Substitutions in a minibinder against a bacterial DUF4822 domain-containing protein

Target sequence: MKLKPIVAAVFALSTMMAFTAQANSTAKVEASAAVAKKLNAYEDIMVDKIWVTTEALDQDKKNVDPTNENVANFFGLAEYYPDGTFKMTTLDGKPKMQGDWSFSDDGKSRSITAKNDKGEVLFTRVVENVTVTPEEYTYRIYPAQDDKTKYFDIVHQVKK

Starting binder, 63 residues: QEIRDVSEEEFKAFLEELAKKGVDSAYELKRELKKKYGDEQYEELKEKYKDVIQFFKEIMMPP

Computed backbone of the complex, before any changes:
Amino acid sequence: MKLKPIVAAVFALSTMMAFTAQANSTAKVEASAAVAKKLNAYEDIMVDKIWVTTEALDQDKKNVDPTNENVANFFGLAEYYPDGTFKMTTLDGKPKMQGDWSFSDDGKSRSITAKNDKGEVLFTRVVENVTVTPEEYTYRIYPAQDDKTKYFDIVHQVKK
Amino acid sequence: QEIRDVSEEEFKAFLEELAKKGVDSAYELKRELKKKYGDEQYEELKEKYKDVIQFFKEIMMPP
Repeated sequence: MKLKPIVAAVFALSTMMAFTAQANSTAKVEASAAVAKKLNAYEDIMVDKIWVTTEALDQDKKNVDPTNENVANFFGLAEYYPDGTFKMTTLDGKPKMQGDWSFSDDGKSRSITAKNDKGEVLFTRVVENVTVTPEEYTYRIYPAQDDKTKYFDIVHQVKK
Repeated sequence: QEIRDVSEEEFKAFLEELAKKGVDSAYELKRELKKKYGDEQYEELKEKYKDVIQFFKEIMMPP
């Protein structure tokens, strides 16, 4: 069964678009004030690192062109903080997203809650984790909801 | 299908509706836009609002 994101009352796309270019520095300040949380063992693997999307693999384990429209937007940088917040940028360092993150207790899923610069929830997204190790973080996406035989594994490695 | 003028506000509002429905892939986004506007106007709107679409993809498809 594919885990679908629970989208709670996300109406602020137009407002978020107006603030994203300006609010990225402001959102960083607000996110740094978040309260620390206790991490599970899988979450401990993710923190104090910069994760870089290095490749996408299809269901046959073949490399997918990073410009393919179904994978291109997953190429970026991600930082997960011990206080339960995250920050994500494009590969060339432009602001992309921030908010709250967690892994399930068994490490099999990542939940993110995207927030605007006022701390308001925009959406929640859950993905299936494939690999969670100190050197590699990989999750799986399904571009067509009605065809689970086609998927992409989005591979991240630690930026050196 | 009849092509009409689609304002940026209307287009953004539809994307917000898709976000509420959980649209989270380029494939599903393209399918919904074609369903709403038809194949011919989809090509026009894709180019006209390319920055809006790109922003939507960036927030709905996190690394």

All structures here are computed, and the effect of each substitution is inferred from those predictions rather than measured.

1. What happens with leucine in place of Ile59, which sits in the binder's third helix against the target's Met16 and Phe123? Predicted stability is essentially unchanged, and isoleucine stays. Leucine keeps the Phe123 contact and gives up Met16, so either nonpolar shape seems to serve.

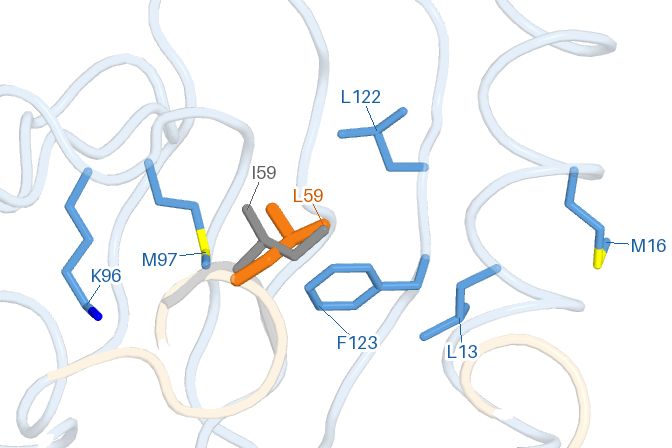
Leucine in place of Ile59 near the target's Met16 and Phe123, with the old side chain gray, the new one orange and target residues blue. The close-ups each come from a single predicted structure, whose polar contacts are dashed; the discussion ignores those that don't recur across predictions.

2. What about lysine in place of Leu15, a first-helix residue that only grazes the target's Leu13? This mutant is predicted to destabilize the complex and is dropped. It has no reliable modelled pose. So light a contact explains little, though leucine may help hold the binder's own helices together.

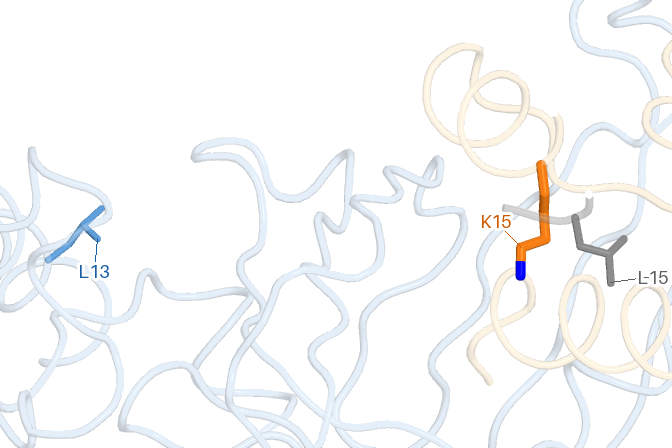
Lysine in place of Leu15, with the target's Leu13.

3. What follows from methionine in place of Ala19 and leucine in place of Tyr27? Ala19, in the first helix, brushes the target's Val7. Tyr27, in the second, lies against the target's Pro143 and Ala144, and its backbone hydrogen-bonds to Asn70. The pair makes no clear predicted difference and is not kept. Met19 reaches the target's Phe123 and Arg125, while Leu27 hardly meets the tyrosine's partners, so a gain may cancel a loss.

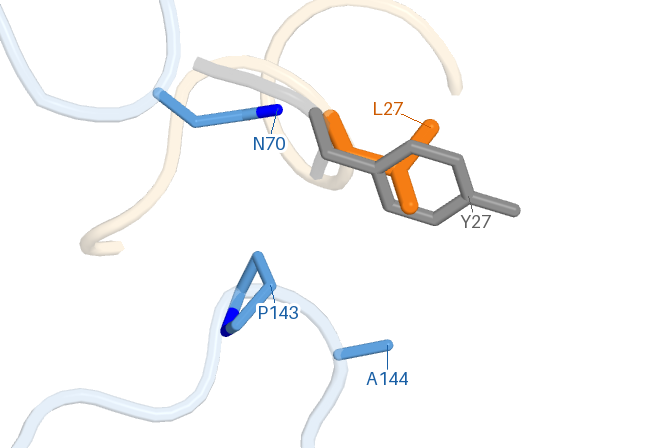
Leucine in place of Tyr27, with the target's Asn70, Pro143 and Ala144.

4. How does the first helix take alanine in place of Glu16, which touches the target's Leu13 and hydrogen-bonds to its backbone? The complex is predicted to be about as stable, and glutamate stays. Alanine makes no lasting contact and the binder shifts, suggesting that the original bond contributes little.

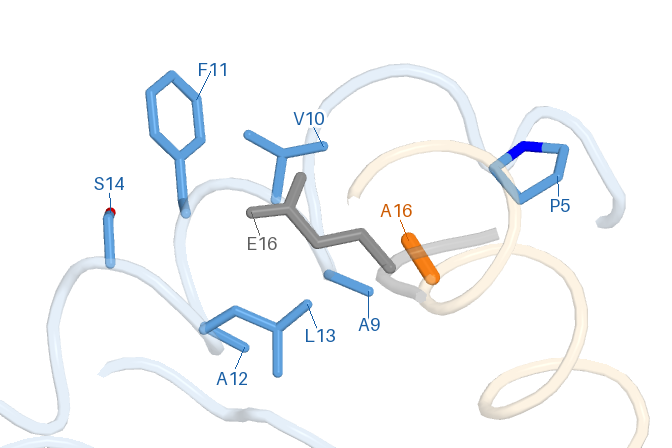
Alanine in place of Glu16, with the target's Val10, Leu13 and Ser14.

5. What do tyrosine in place of Arg31 and phenylalanine in place of Pro63 do? Arg31, in the second helix, forms a salt bridge with the target's Asp146. Pro63, the binder's last residue, nestles among the target's Phe74, Gly76, Met88 and Lys96. Together the substitutions are predicted to destabilize the complex, and both are discarded. No dependable pose emerges. Losing the charge pair or crowding the terminal pocket could be responsible.

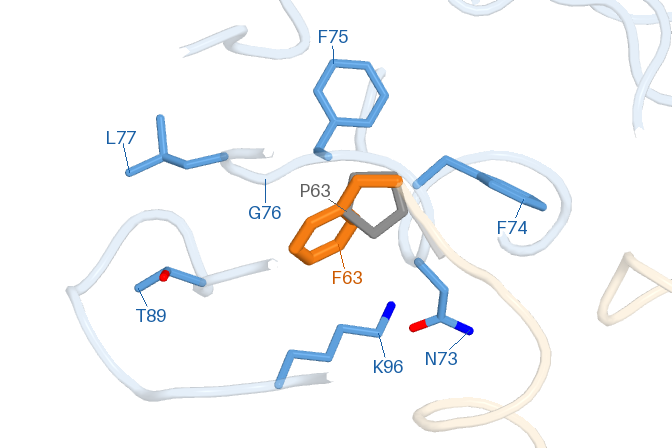
Phenylalanine in place of Pro63, with the target's Phe74, Gly76 and Lys96.

6. Next, what of leucine in place of Gly22 and arginine in place of Glu58? Gly22, in the loop after the first helix, skims the target's Val7 and Gln145; Glu58, in the third helix, skims its Asn73, Lys96 and Met97. Strong destabilization is predicted, with no trustworthy pose, so neither is kept. The loop may need glycine's flexibility, or arginine may repel the target's Lys96.

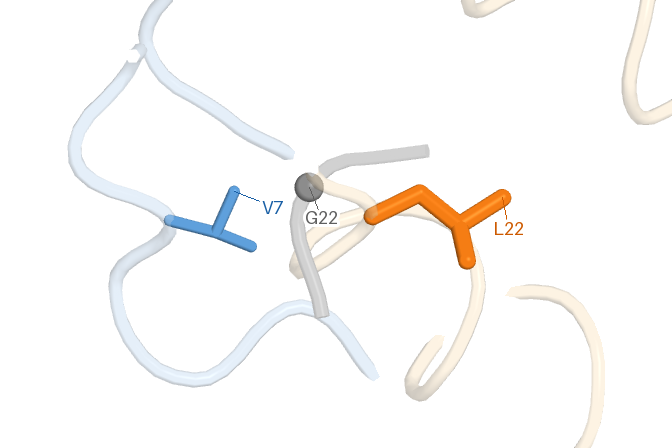
Leucine in place of Gly22, with the mutant laid onto the earlier design's pose and the target's Val7 shown.

7. What does methionine in place of Ala19 do alone, given alanine's faint contact with the target's Val7? It is predicted to stabilize the complex, and this becomes the best design so far. The longer nonpolar side chain reaches the target's Phe123, plausibly burying more of the ring. This suggests that Leu27 offset the benefit in mutant 3.

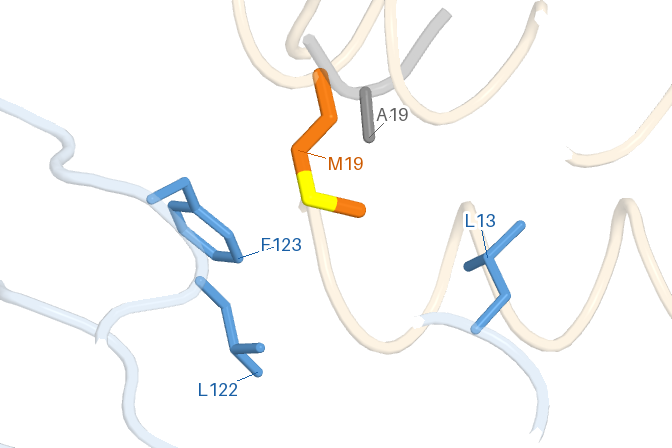
Methionine in place of Ala19, with the target's Leu13, Leu122 and Phe123.

8. Does anything change with tyrosine in place of Lys12, a first-helix residue at the fringe of the target's Leu13 and Ser14? Predicted stability holds level, and lysine remains. The pose moves, but tyrosine only brushes the target's Ile6 and apparently finds no surface to cover.

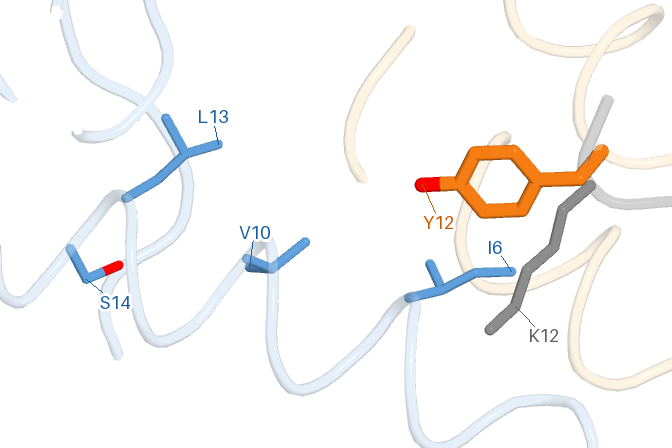
Tyrosine in place of Lys12, with the target's Ile6, Leu13 and Ser14.

9. How do valine in place of Ala13 and aspartate in place of Met19 fare? In the first helix, Ala13 grazes the target's Val10 and Met19 rests on its Phe123. The prediction is a less stable complex, so the pair is set aside. The binder shifts, Val13 has no steady partner, and Asp19 forms a salt bridge with the target's Arg125. That bridge may be poor compensation for the nonpolar contact, although valine could share the blame.

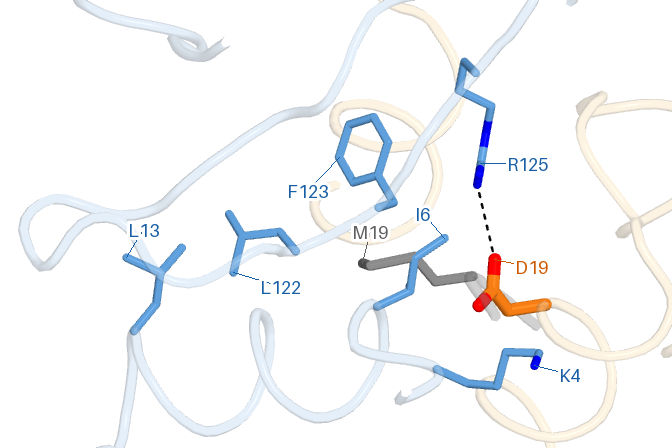
Aspartate in place of Met19, with the target's Phe123 and Arg125.

10. What results from phenylalanine in place of Glu28 and aspartate in place of Gln54? Glu28, in the second helix, touches the target's Ala144 and hydrogen-bonds to the Gln145 backbone, near the like-charged Asp146. Gln54, in the third, hydrogen-bonds to the target's Asn73. This mutant is predicted to destabilize the complex and goes no further. In a shifted pose, Phe28 meets the target's Pro143 and Gln145, while Asp54 loses touch. The lost side-chain hydrogen bonds may outweigh any relief from charge repulsion.

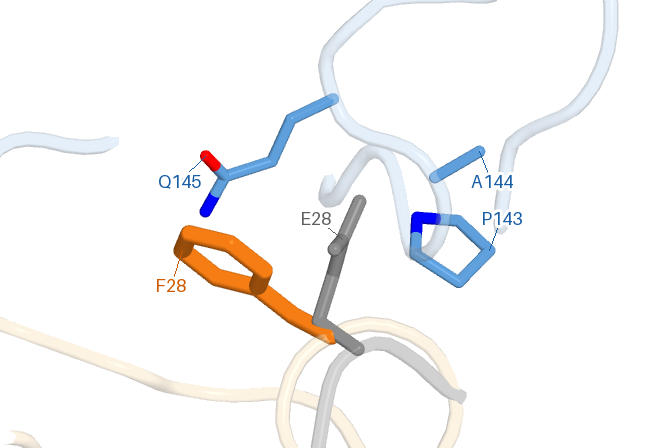
Phenylalanine in place of Glu28, with the target's Pro143, Ala144 and Gln145.

11. What is the effect of proline in place of Ser25, which lies just before the second helix and hydrogen-bonds to the backbone of the target's Pro143? A large loss of stability is predicted, and serine stays. The mutant cannot be placed with confidence. Proline has no hydrogen-bond donor and restricts the backbone, and either property could disrupt this contact.

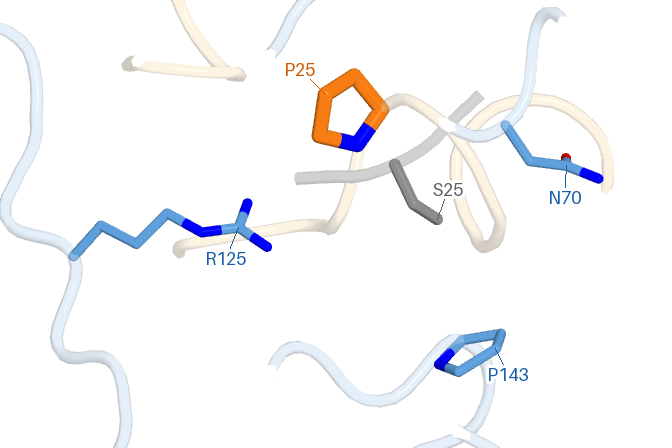
Proline in place of Ser25, with the target's Asn70, Arg125 and Pro143.

12. What about lysine in place of Glu10 and glutamine in place of Glu58? Glu10, in the first helix, has no regular target partner, while the Glu58 backbone hydrogen-bonds to the target's Lys96. The predicted effect is neutral, and neither is adopted. Lys10 stays clear of the target and Gln58 keeps the backbone bond, so neither negative charge looks essential.

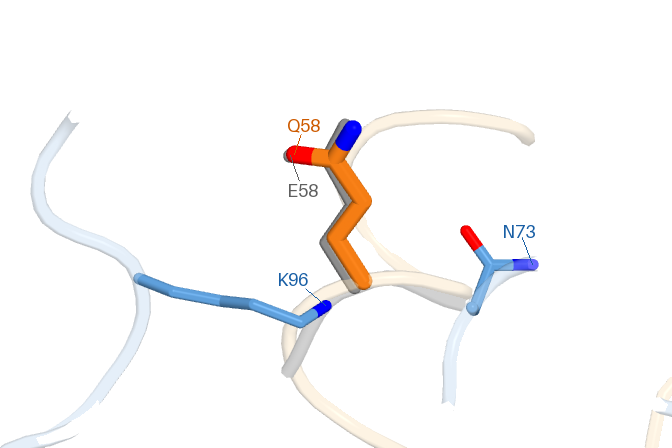
Glutamine in place of Glu58, with the target's Asn73 and Lys96.

13. How does the binder's tip respond to asparagine in place of Pro63, which fills the pocket at the target's Gly76 and Met88 and makes backbone hydrogen bonds to its Tyr139 and His156? The substitution is predicted to stabilize the complex and joins the best design so far. Asparagine stays in the pocket and hydrogen-bonds to the target's Lys96 and the backbones of Leu77 and Thr89. Its compact amide probably satisfies polar groups that proline's ring cannot.

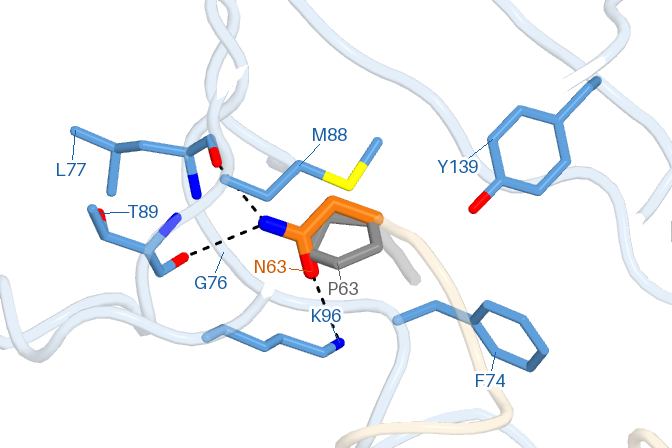
Asparagine in place of Pro63, with the target's Leu77, Met88, Thr89 and Lys96.

14. What comes of lysine in place of Glu9 and lysine in place of Pro62? Glu9, in the first helix, leans on the target's Ile6 and Val10. Pro62, in the tail, sits among the target's Met88, Met97, Ile112 and Arg125. The pair is predicted to destabilize the complex severely, leaving no credible pose, and is rejected. A positive charge in a largely nonpolar pocket beside arginine is a likely cause, though Lys9 may contribute.

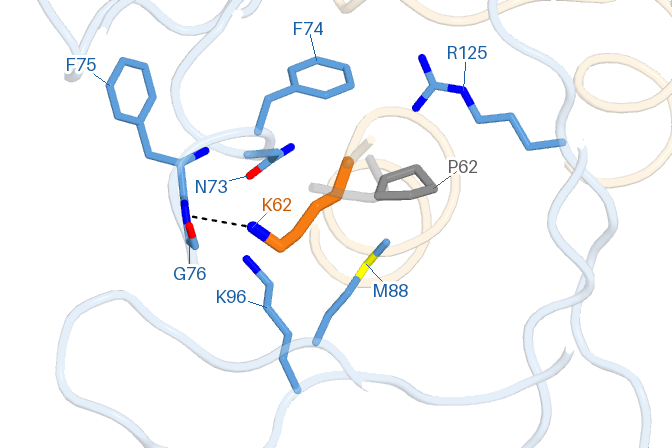
Lysine in place of Pro62, with the target's Phe74, Met88 and Arg125.

15. What happens with leucine in place of both Lys57 and Glu58? In the third helix, Lys57 just reaches the target's Glu69 and Asn73, and the Glu58 backbone bonds to its Lys96. A more stable complex is predicted, and both substitutions enter the best design so far. Leu57 hardly touches the target, while Leu58 keeps the backbone bond and lies against the target's Asn73 and Lys96. That added packing may help, but neither leucine is tested alone.

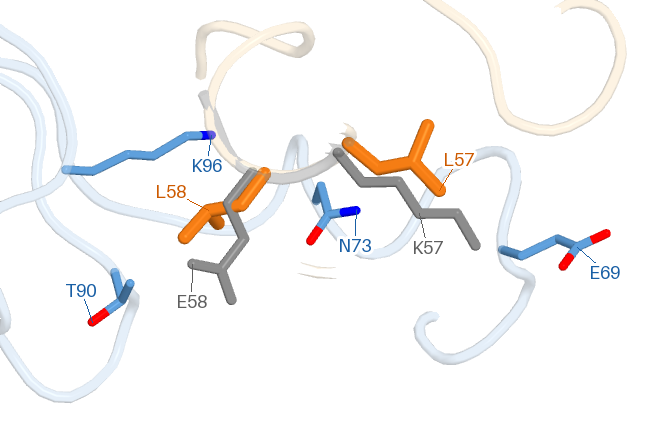
Leucines in place of Lys57 and Glu58, with the target's Glu69, Asn73 and Lys96.

16. And tyrosine in place of Phe55, a third-helix residue resting against the target's Met16, Met17 and Thr20? This is predicted to stabilize the complex and is carried forward. Tyr55 has no persistent target contact, although the binder's Val23 regains a backbone hydrogen bond to the target's Arg125. The contacts do not clearly explain the gain.

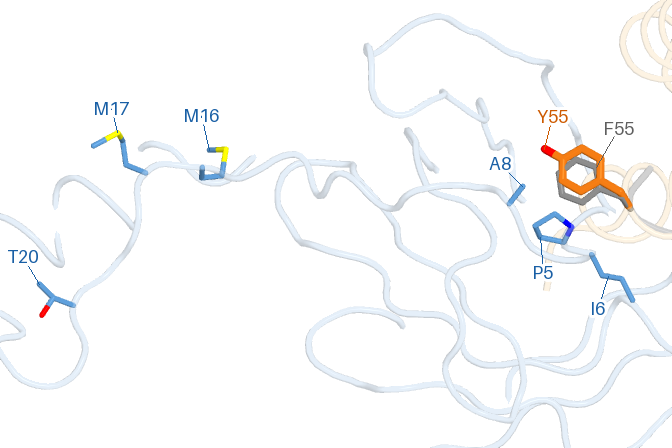
Tyrosine in place of Phe55, with the target's Met16, Met17 and Thr20.

17. What do alanine in place of Gly22 and histidine in place of Asn63 bring? Gly22 now grazes the target's Arg125, and Asn63 hydrogen-bonds to its Leu77, Thr89 and Lys96. Predicted stability falls sharply, and both are dropped. The Ala22 backbone bonds to the target's Gln145; His63 touches more of the pocket but loses the hydrogen bonds to Thr89 and Arg110. A poorer polar fit or a strained loop could explain it, and the pairing cannot tell them apart.

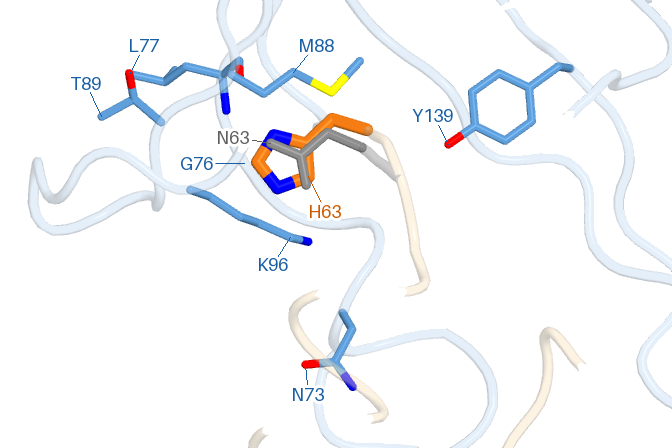
Histidine in place of Asn63, with the target's Leu77, Thr89, Lys96 and Tyr139.

18. What of tyrosine in place of Asp24 and leucine in place of Pro62? Asp24, in the loop before the second helix, touches the target's Arg125, and Pro62 occupies the pocket of its Met88, Met97, Ile112, Phe123 and Arg125. The mutant is predicted to stabilize the complex, and both are kept. Tyr24 spreads across the target's Phe74, Arg125, Ile141 and Gln145, hydrogen-bonding to Arg125 and the Tyr142 backbone. Leu62 keeps proline's partners. The ring's broader contact and a fuller pocket could each contribute.

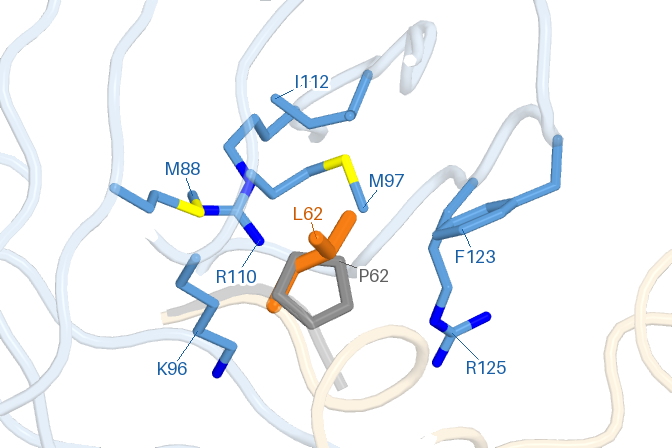
Leucine in place of Pro62, with the target's Met88, Met97, Ile112 and Phe123.

Mutant 18 is the best design overall. It carries Met19, Tyr24, Tyr55, Leu57, Leu58, Leu62 and Asn63, and is predicted to form a far more stable complex than the starting binder, with a confidently modelled interface.

Final binder: QEIRDVSEEEFKAFLEELMKKGVYSAYELKRELKKKYGDEQYEELKEKYKDVIQYFLLIMMLN

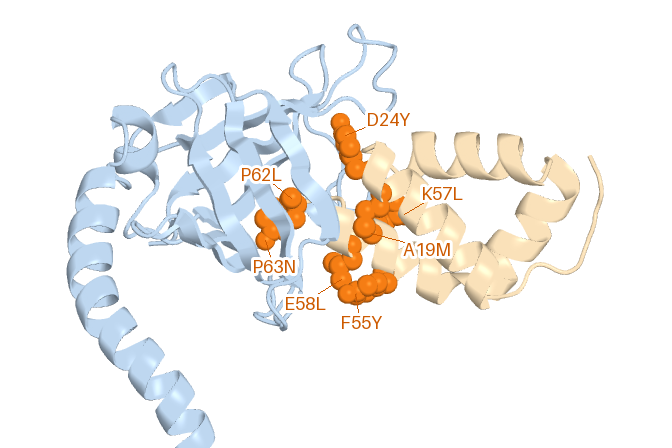
The whole final complex, with the target pale blue, the binder pale orange and side chains that differ from the start as orange spheres.

The predictions favor a binder that grips this target in two places. At the tail, they favor a nonpolar residue at 62 for the target's Met88, Met97 and Ile112, and a compact amide at 63 for its Lys96 and the Leu77 and Thr89 backbones. Around the start of the second helix, they favor Ser25 and Tyr27 against the target's Pro143 and Ala144, with Glu28 and Arg31 retained beside its Gln145 and Asp146. Methionine at binder position 19, covering the target's Phe123, is favored on its own, as is tyrosine at 55 for less obvious reasons. Tyr24, Leu62 and the leucines at 57 and 58 are supported only as parts of pairs.

The predictions argue against proline at binder position 25 and lysine at 15. With less certainty, because these came paired with other substitutions, they also disfavor replacing Gly22, putting a charge at 19 or 62, and placing an aromatic ring at 63.